# Side-chain replacements in a minibinder against DNA polymerase sigma

The surface covered by the binder lay on DNA polymerase sigma from Methanoregula, possibly represented here by a single domain. It spanned short helices, strands and connecting loops, mixing aromatic and aliphatic side chains with charged and polar groups. The binder was a helical protein of 74 residues.

Target sequence: MTSDRVLDLFYTEAVPVIRRVFFPEKVLVFGSRVKGTALENSDIDVIIIADFFRDIPFVNRAALVMKSVPFNRHVDYLCYTPDEFERTKDRSLILRDAAAYAVNVTG

Starting binder sequence: MKERLKELVEQFFKDGKDSKAFKKFFKELRKNGFKISKKEYLRALELVQQIIFLNSDEEEQKKQIVKFFEIKMQ

Structure prediction before any mutation:
């Protein structure tokens, strides 16, 4: 079975670091690479749900994750506390779409 | 460009910070050279709405929206 090699590398190299640094309740991967519609240079779309983000402004969280988690390709991180995720998941078009097919990779 | 962005964000809030106001705001950004695809536009609108929803303080909302577009313009 041909899987997306970029996702395989992300699962192997990035997810363990995300777990160790941010102690997430949940890590979800979504977007074109998961749906099988990705182009060669398509980004990886990732949701991280962790209490770690509580005192960090929403706009700053993605950059913090990218700085903390080395990976050889751009990743679009959406980062929420559990409370924020619960409040937002049914209001957000992005999160509602992702809920239909996102892969839970928390481990 | 940063001072202009702050002015545009202020106007966005005066215009009601809804999707119609965002469309006007984005037209002004495009006049100042900011270009993104339709999909990137919709994602930017969504994330701006999340900044507004997740923060109750209007000055904090404005600061984060300014920061969001500063990052994207780099």

Binder helix 3 ran from the target's Asp45, past Ser92 and Tyr80, to Phe58 and Arg87, while helix 4 lay against the target's Pro57 and Val59. Each candidate carried one replacement in the binder and was compared with the best design so far. All structures were modeled, and every effect on binding is a prediction drawn from them, not a measurement.

## 1. Tyrosine in place of Gln64

With tyrosine in place of Gln64, the first candidate ranked far lower than the starting design. The glutamine, on helix 4, had rested against the target's Pro57 and Val59 and hydrogen-bonded to the Val59 backbone. The new complex could not be modeled with confidence. A bulky ring may have been unable to fit where the slender amide reached the main chain, and the replacement was dropped.

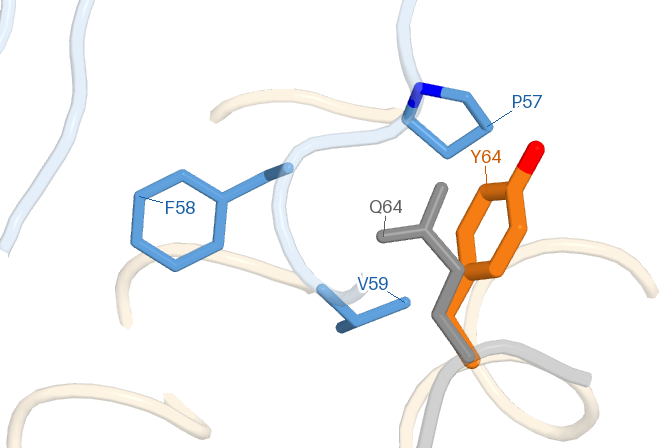
Tyrosine (orange) in place of Gln64 (gray), with the target's Pro57, Phe58 and Val59 in blue. Here and below, any dashes link polar atoms that lie close in one sampled model; the text counts only contacts that most of the models share.

## 2. Tyrosine in place of Gln50

Tyrosine in place of Gln50 underperformed severely in silico. From helix 3, the glutamine had hydrogen-bonded to the target's Tyr80 and Ser92 and touched Phe58, Tyr80 and Thr88. No reliable binding arrangement emerged for the tyrosine, whose rigid ring probably could not reproduce those bonds in so confined a space. The starting design was kept.

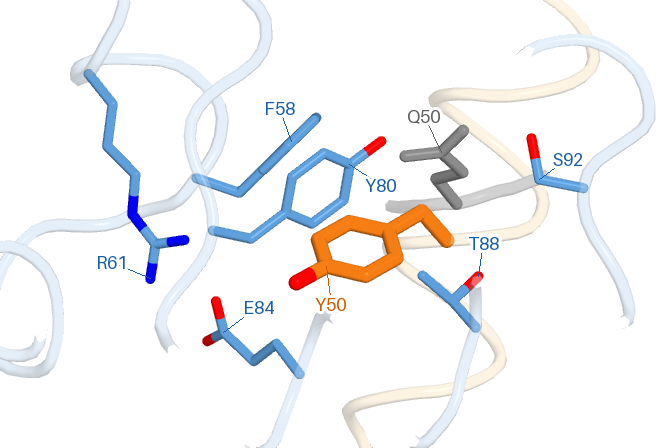
Tyrosine in place of Gln50, with target residues including Phe58, Tyr80, Thr88 and Ser92.

## 3. Glutamine in place of Leu29

Glutamine in place of Leu29 made the candidate more likely to bind, by the model. Neither residue at this helix 2 position touched the target consistently. Elsewhere, binder Arg43 moved from the target's Asp76 to Ile94, Glu46 lost its bond to Ser92, and Gln50 left Phe58. These shifts offered no clear explanation, although a polar residue may have subtly altered how the binder's helices sat together. This candidate became the best design so far.

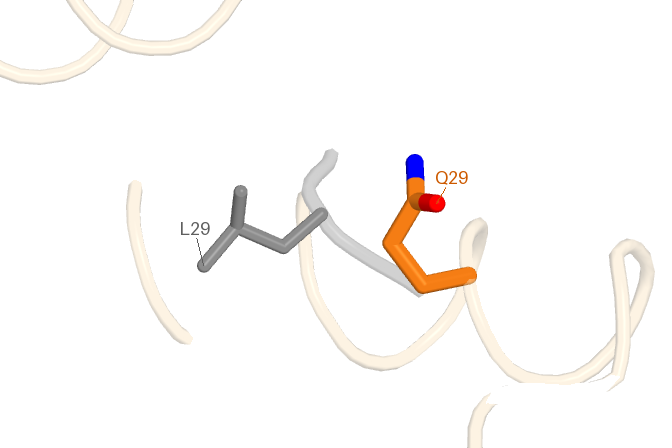
Glutamine in place of Leu29, with the old binder laid onto the new pose and no target residue near enough to draw.

## 4. Methionine in place of Glu46

The candidate with methionine in place of Glu46 was far inferior by the score. The glutamate, on helix 3, had hydrogen-bonded to the backbone of the target's Leu93 and Ile94. Methionine still lay against both residues but made neither bond, and among other shifts, binder Leu47 lost the target's Leu78. Hydrophobic contact apparently could not substitute for a polar partner to this stretch of main chain, so glutamate stayed.

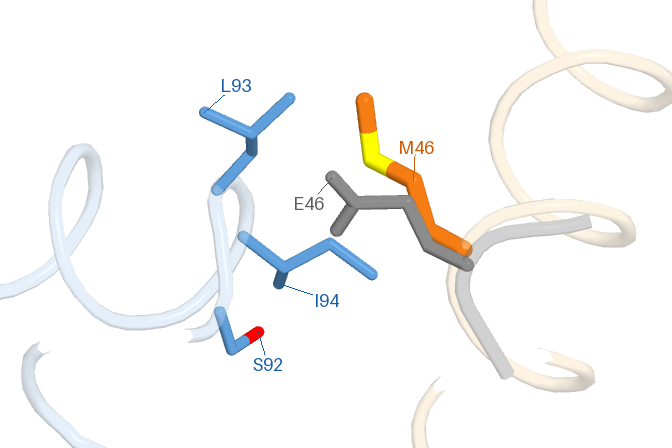
Methionine in place of Glu46, beside the target's Ser92, Leu93 and Ile94.

## 5. Glutamate in place of Lys67

Glutamate in place of Lys67 ranked lower and was not retained. Both side chains leaned from helix 4 onto the target's Val59. Binder Arg43 lost its contact with Ile94, yet Glu46 and Gln64 gained hydrogen bonds to the target, so the contacts did not account for the decline. Reversing the charge may have been unfavorable near a surface that already carried several acidic residues.

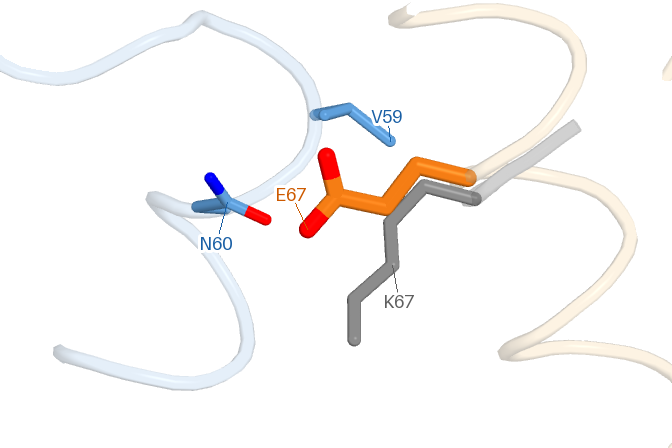
Glutamate in place of Lys67, near the target's Val59 and Asn60.

## 6. Glutamate in place of Gln64

By the model, glutamate in place of Gln64 left the binder much less likely to bind. The glutamine's contacts with the target's Pro57 and Val59 gave way to a complex too uncertain to interpret. The two side chains are almost identical in shape, but glutamate is charged and cannot normally donate a hydrogen bond. The site therefore seemed to need the neutral amide, which was kept.

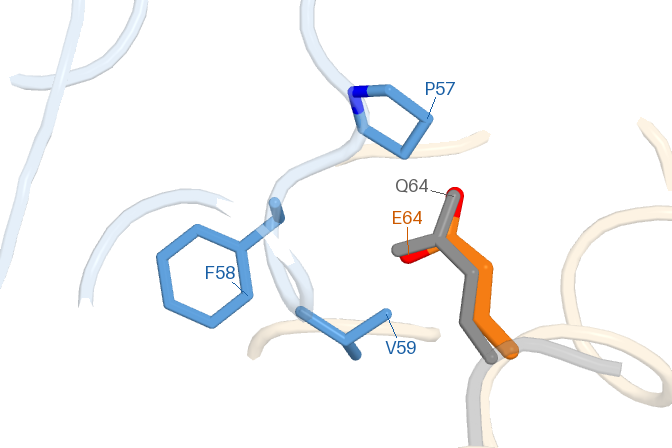
Glutamate in place of Gln64, with the target's Pro57, Phe58 and Val59.

## 7. Asparagine in place of Phe53

Asparagine in place of Phe53 underperformed the best design so far in silico. The ring, on helix 3, had lain against the target's Arg87 and Arg91. Asparagine hydrogen-bonded to Arg91 but no longer reached Arg87. Arginine offers a long, partly nonpolar side chain and a flat charged end, both suited to an aromatic neighbor, and the new bond presumably did not repay the lost coverage. Phenylalanine remained.

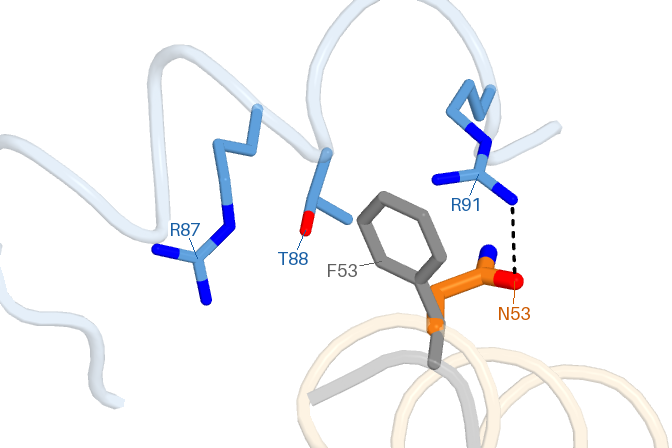
Asparagine in place of Phe53, facing the target's Arg87, Thr88 and Arg91.

## 8. Tyrosine in place of Glu46

Placing tyrosine at Glu46 gave a candidate that was inferior by the score. The ring touched the target's Leu78, Ser92 and Ile94, and the residue hydrogen-bonded to Tyr80 and Ser92. However, the bonds to the Leu93 and Ile94 backbone disappeared, as did the salt bridge from binder Arg43 to the target's Asp45. As with methionine, leaving that backbone without a partner probably outweighed the new contacts, and the candidate was set aside.

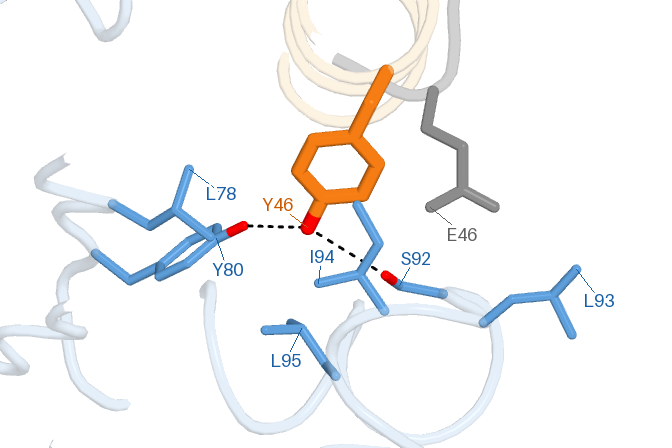
Tyrosine in place of Glu46, among the target's Leu78, Tyr80, Ser92, Leu93 and Ile94.

## 9. Methionine in place of Leu54

Methionine in place of Leu54 ranked far lower, and leucine was retained. The leucine, on helix 3, had been in contact with the target's Phe58 and Glu84. Methionine kept both and added Tyr80, while binder Ile51 reached Val59. The contacts thus left the large decline unexplained. One possibility was that compact, branched leucine fitted this site more precisely than a flexible chain.

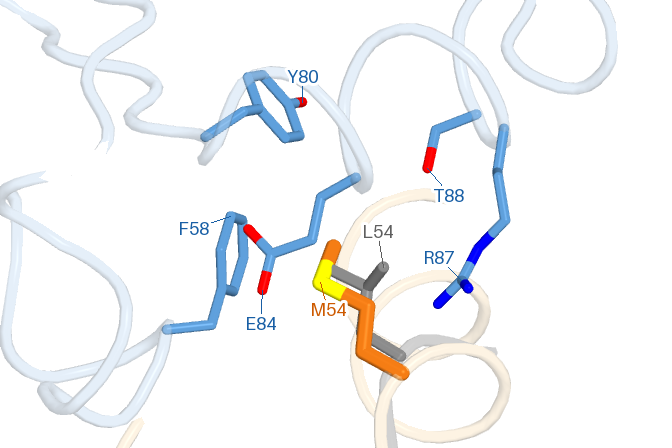
Methionine in place of Leu54, with target residues including Phe58, Tyr80 and Glu84.

## 10. Aspartate in place of Glu46

With aspartate in place of Glu46, the candidate outperformed the best design so far in silico. The shorter acid kept the hydrogen bond to the target's Leu93 backbone and exchanged the one to Ile94 for a bond to Ser92, lying against all three residues. Binder Gln50 shifted from Thr88 to Ser92, Phe53 reached Thr88, and Gln64 gained a bond to the Phe58 backbone. A less flexible carboxylate may have let the binder settle more snugly. Asp46 was carried forward alongside Gln29.

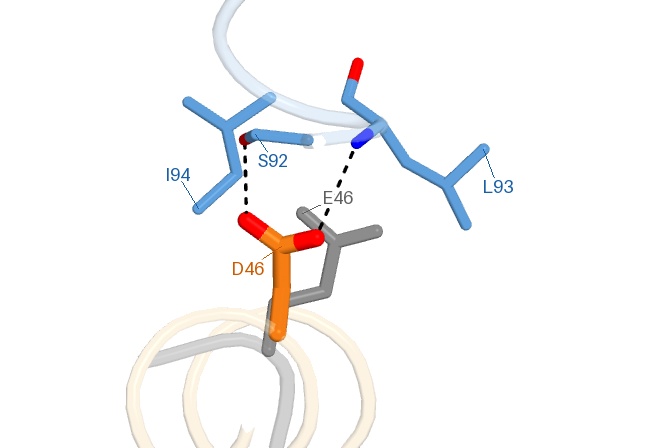
Aspartate in place of Glu46, beside the target's Ser92, Leu93 and Ile94.

## 11. Glutamate in place of Lys67, with Asp46 present

Glutamate in place of Lys67, now in the Asp46 design, again ranked lower. Contact with the target's Val59 persisted, but binder Arg43, on the other interface helix, lost its salt bridge to the target's Asp45. Because that bridge had survived in the earlier test, the charge reversal itself seemed the likelier common cause. Lysine was kept.

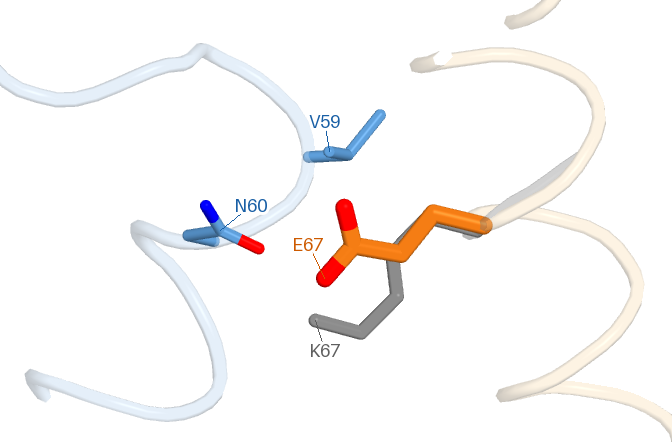
Glutamate in place of Lys67 in the Asp46 design, near the target's Val59 and Asn60.

## 12. Tyrosine in place of Arg43

A binder with tyrosine in place of Arg43 was less likely to bind, by the model. Both residues reached from helix 3 to the target's Ile94, but only arginine formed a salt bridge with Asp45. With the target's Asp76 also nearby, this end of the site appeared to favor a positive charge over a neutral ring, and arginine stayed.

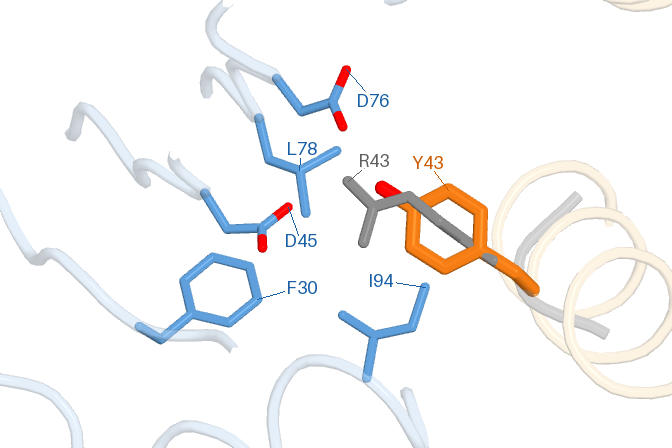
Tyrosine in place of Arg43, with target residues including Asp45, Asp76 and Ile94.

## 13. Methionine in place of Gln64

Methionine in place of Gln64 proved inferior by the score and was discarded. The glutamine by now hydrogen-bonded to the backbone of both Phe58 and Val59 on the target, whereas methionine only grazed Val59. Binder Leu54 also lost the target's Phe58 and Tyr80. Similar length without an amide was apparently insufficient, and the loosening seemed to extend to helix 3.

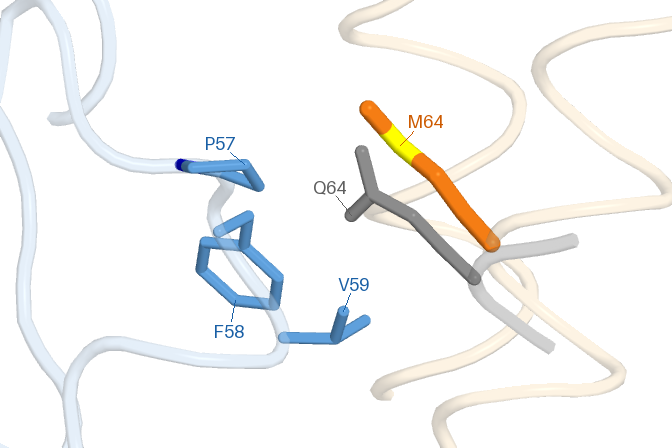
Methionine in place of Gln64, with the target's Pro57, Phe58 and Val59.

## 14. Valine in place of Gln64

Valine in place of Gln64 underperformed by a wide margin in silico. Short and nonpolar, it made no backbone bonds and scarcely met the target's Val59. Binder Leu54 slipped from Phe58 and Tyr80 to Arg87, and Leu47 lost Ile94. A new salt bridge from binder Arg43 to the target's Asp76 evidently did not compensate. Valine's poor fit to helices may have added to the cost, and it was not adopted.

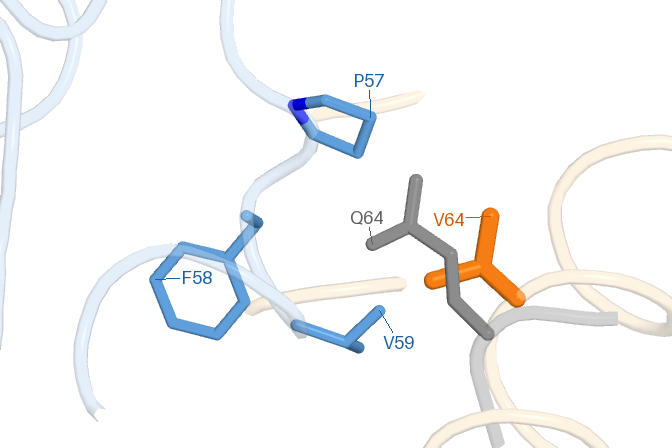
Valine in place of Gln64, with the target's Pro57, Phe58 and Val59.

## 15. Methionine in place of Gln50

Methionine in place of Gln50 ranked lower than the best design so far, which was retained. It touched the target's Thr88 and Ser92 but gave up the glutamine's hydrogen bonds to Tyr80 and Ser92. Together with the tyrosine result, this suggested that the two target hydroxyls were best served by a slim side chain with a polar tip.

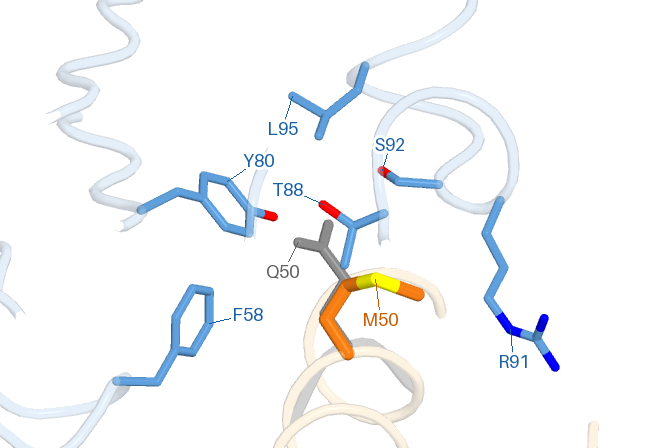
Methionine in place of Gln50, with target residues including Tyr80, Thr88 and Ser92.

## 16. Asparagine in place of Gln64

Asparagine in place of Gln64 made binding less likely, by the model. Although it preserved the amide, it formed neither backbone bond and only brushed the target's Val59, while binder Leu54 lost the target's Tyr80. Being one methylene shorter, it probably could not span the gap. The position seemed to require both the reach and the chemistry of glutamine, which remained.

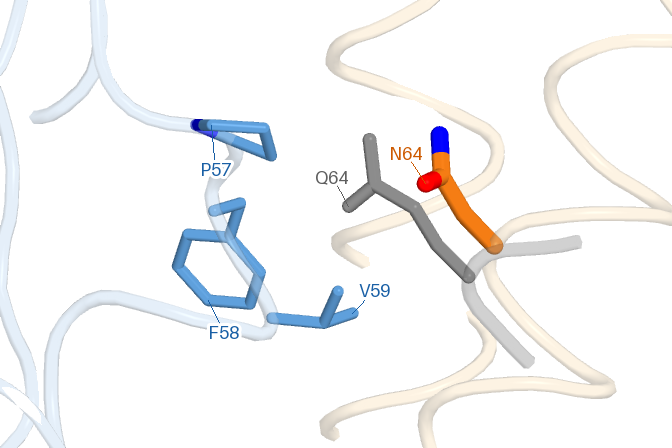
Asparagine in place of Gln64, with the target's Pro57, Phe58 and Val59.

## 17. Glutamine in place of Leu54

Glutamine in place of Leu54 was markedly inferior by the score and was not kept. It still touched the target's Glu84 and gained a hydrogen bond to Thr88, but left the rings of Phe58 and Tyr80. Binder Ile51 also lost Phe58, and Gln64 lost Pro57. A polar group likely suited this aromatic patch poorly, though the methionine result suggested that shape mattered as well as hydrophobicity.

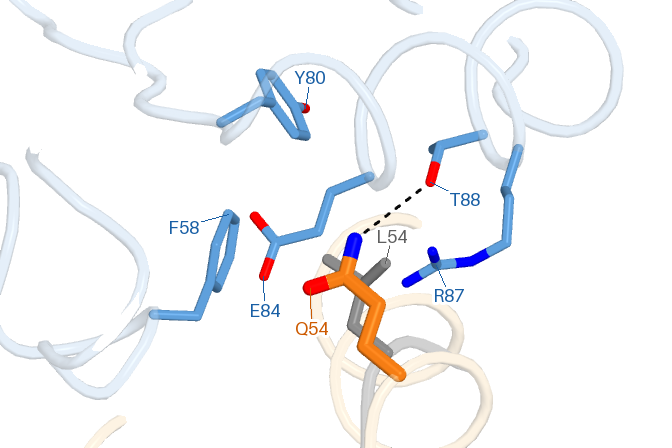
Glutamine in place of Leu54, with target residues including Phe58, Tyr80, Glu84 and Thr88.

## The resulting design

The best design overall was candidate 10, with glutamine in place of Leu29 and aspartate in place of Glu46. It ranked far higher than the starting design, and its interface was predicted with confidence.

Final binder sequence: MKERLKELVEQFFKDGKDSKAFKKFFKEQRKNGFKISKKEYLRALDLVQQIIFLNSDEEEQKKQIVKFFEIKMQ

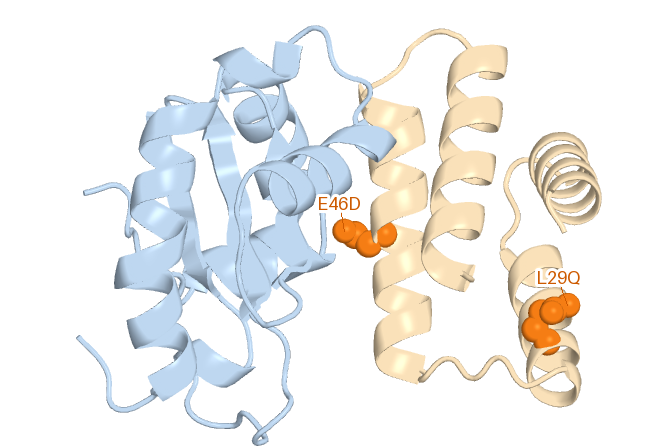
The whole final complex, with the target in pale blue, the binder in pale orange and the replaced side chains as orange spheres.

## What the target asked of a binder

The predictions favored precisely sized polar residues around a hydrophobic patch. On the binder, these were a short acid at position 46 for the target's Ser92 and the Leu93 backbone, glutamine at 50 for Tyr80 and Ser92, and glutamine at 64 for the Phe58 and Val59 backbone. Leucine at 54 covered the target's Phe58 and Tyr80, and phenylalanine at 53 lay against Arg87 and Arg91. Binder Leu47 and Ile51 added nonpolar contact but were never varied. Arginine was preferred at 43, opposite the target's Asp45, as was lysine at 67 and, away from the interface, glutamine at 29.

The predictions disfavored methionine or tyrosine at 46 and 50, every tested substitute at 54 and 64, a small polar residue at 53, and loss of the positive charge at 43 or 67. New contacts generally did not help when they came at the expense of existing hydrogen bonds or of coverage of the target's aromatic rings.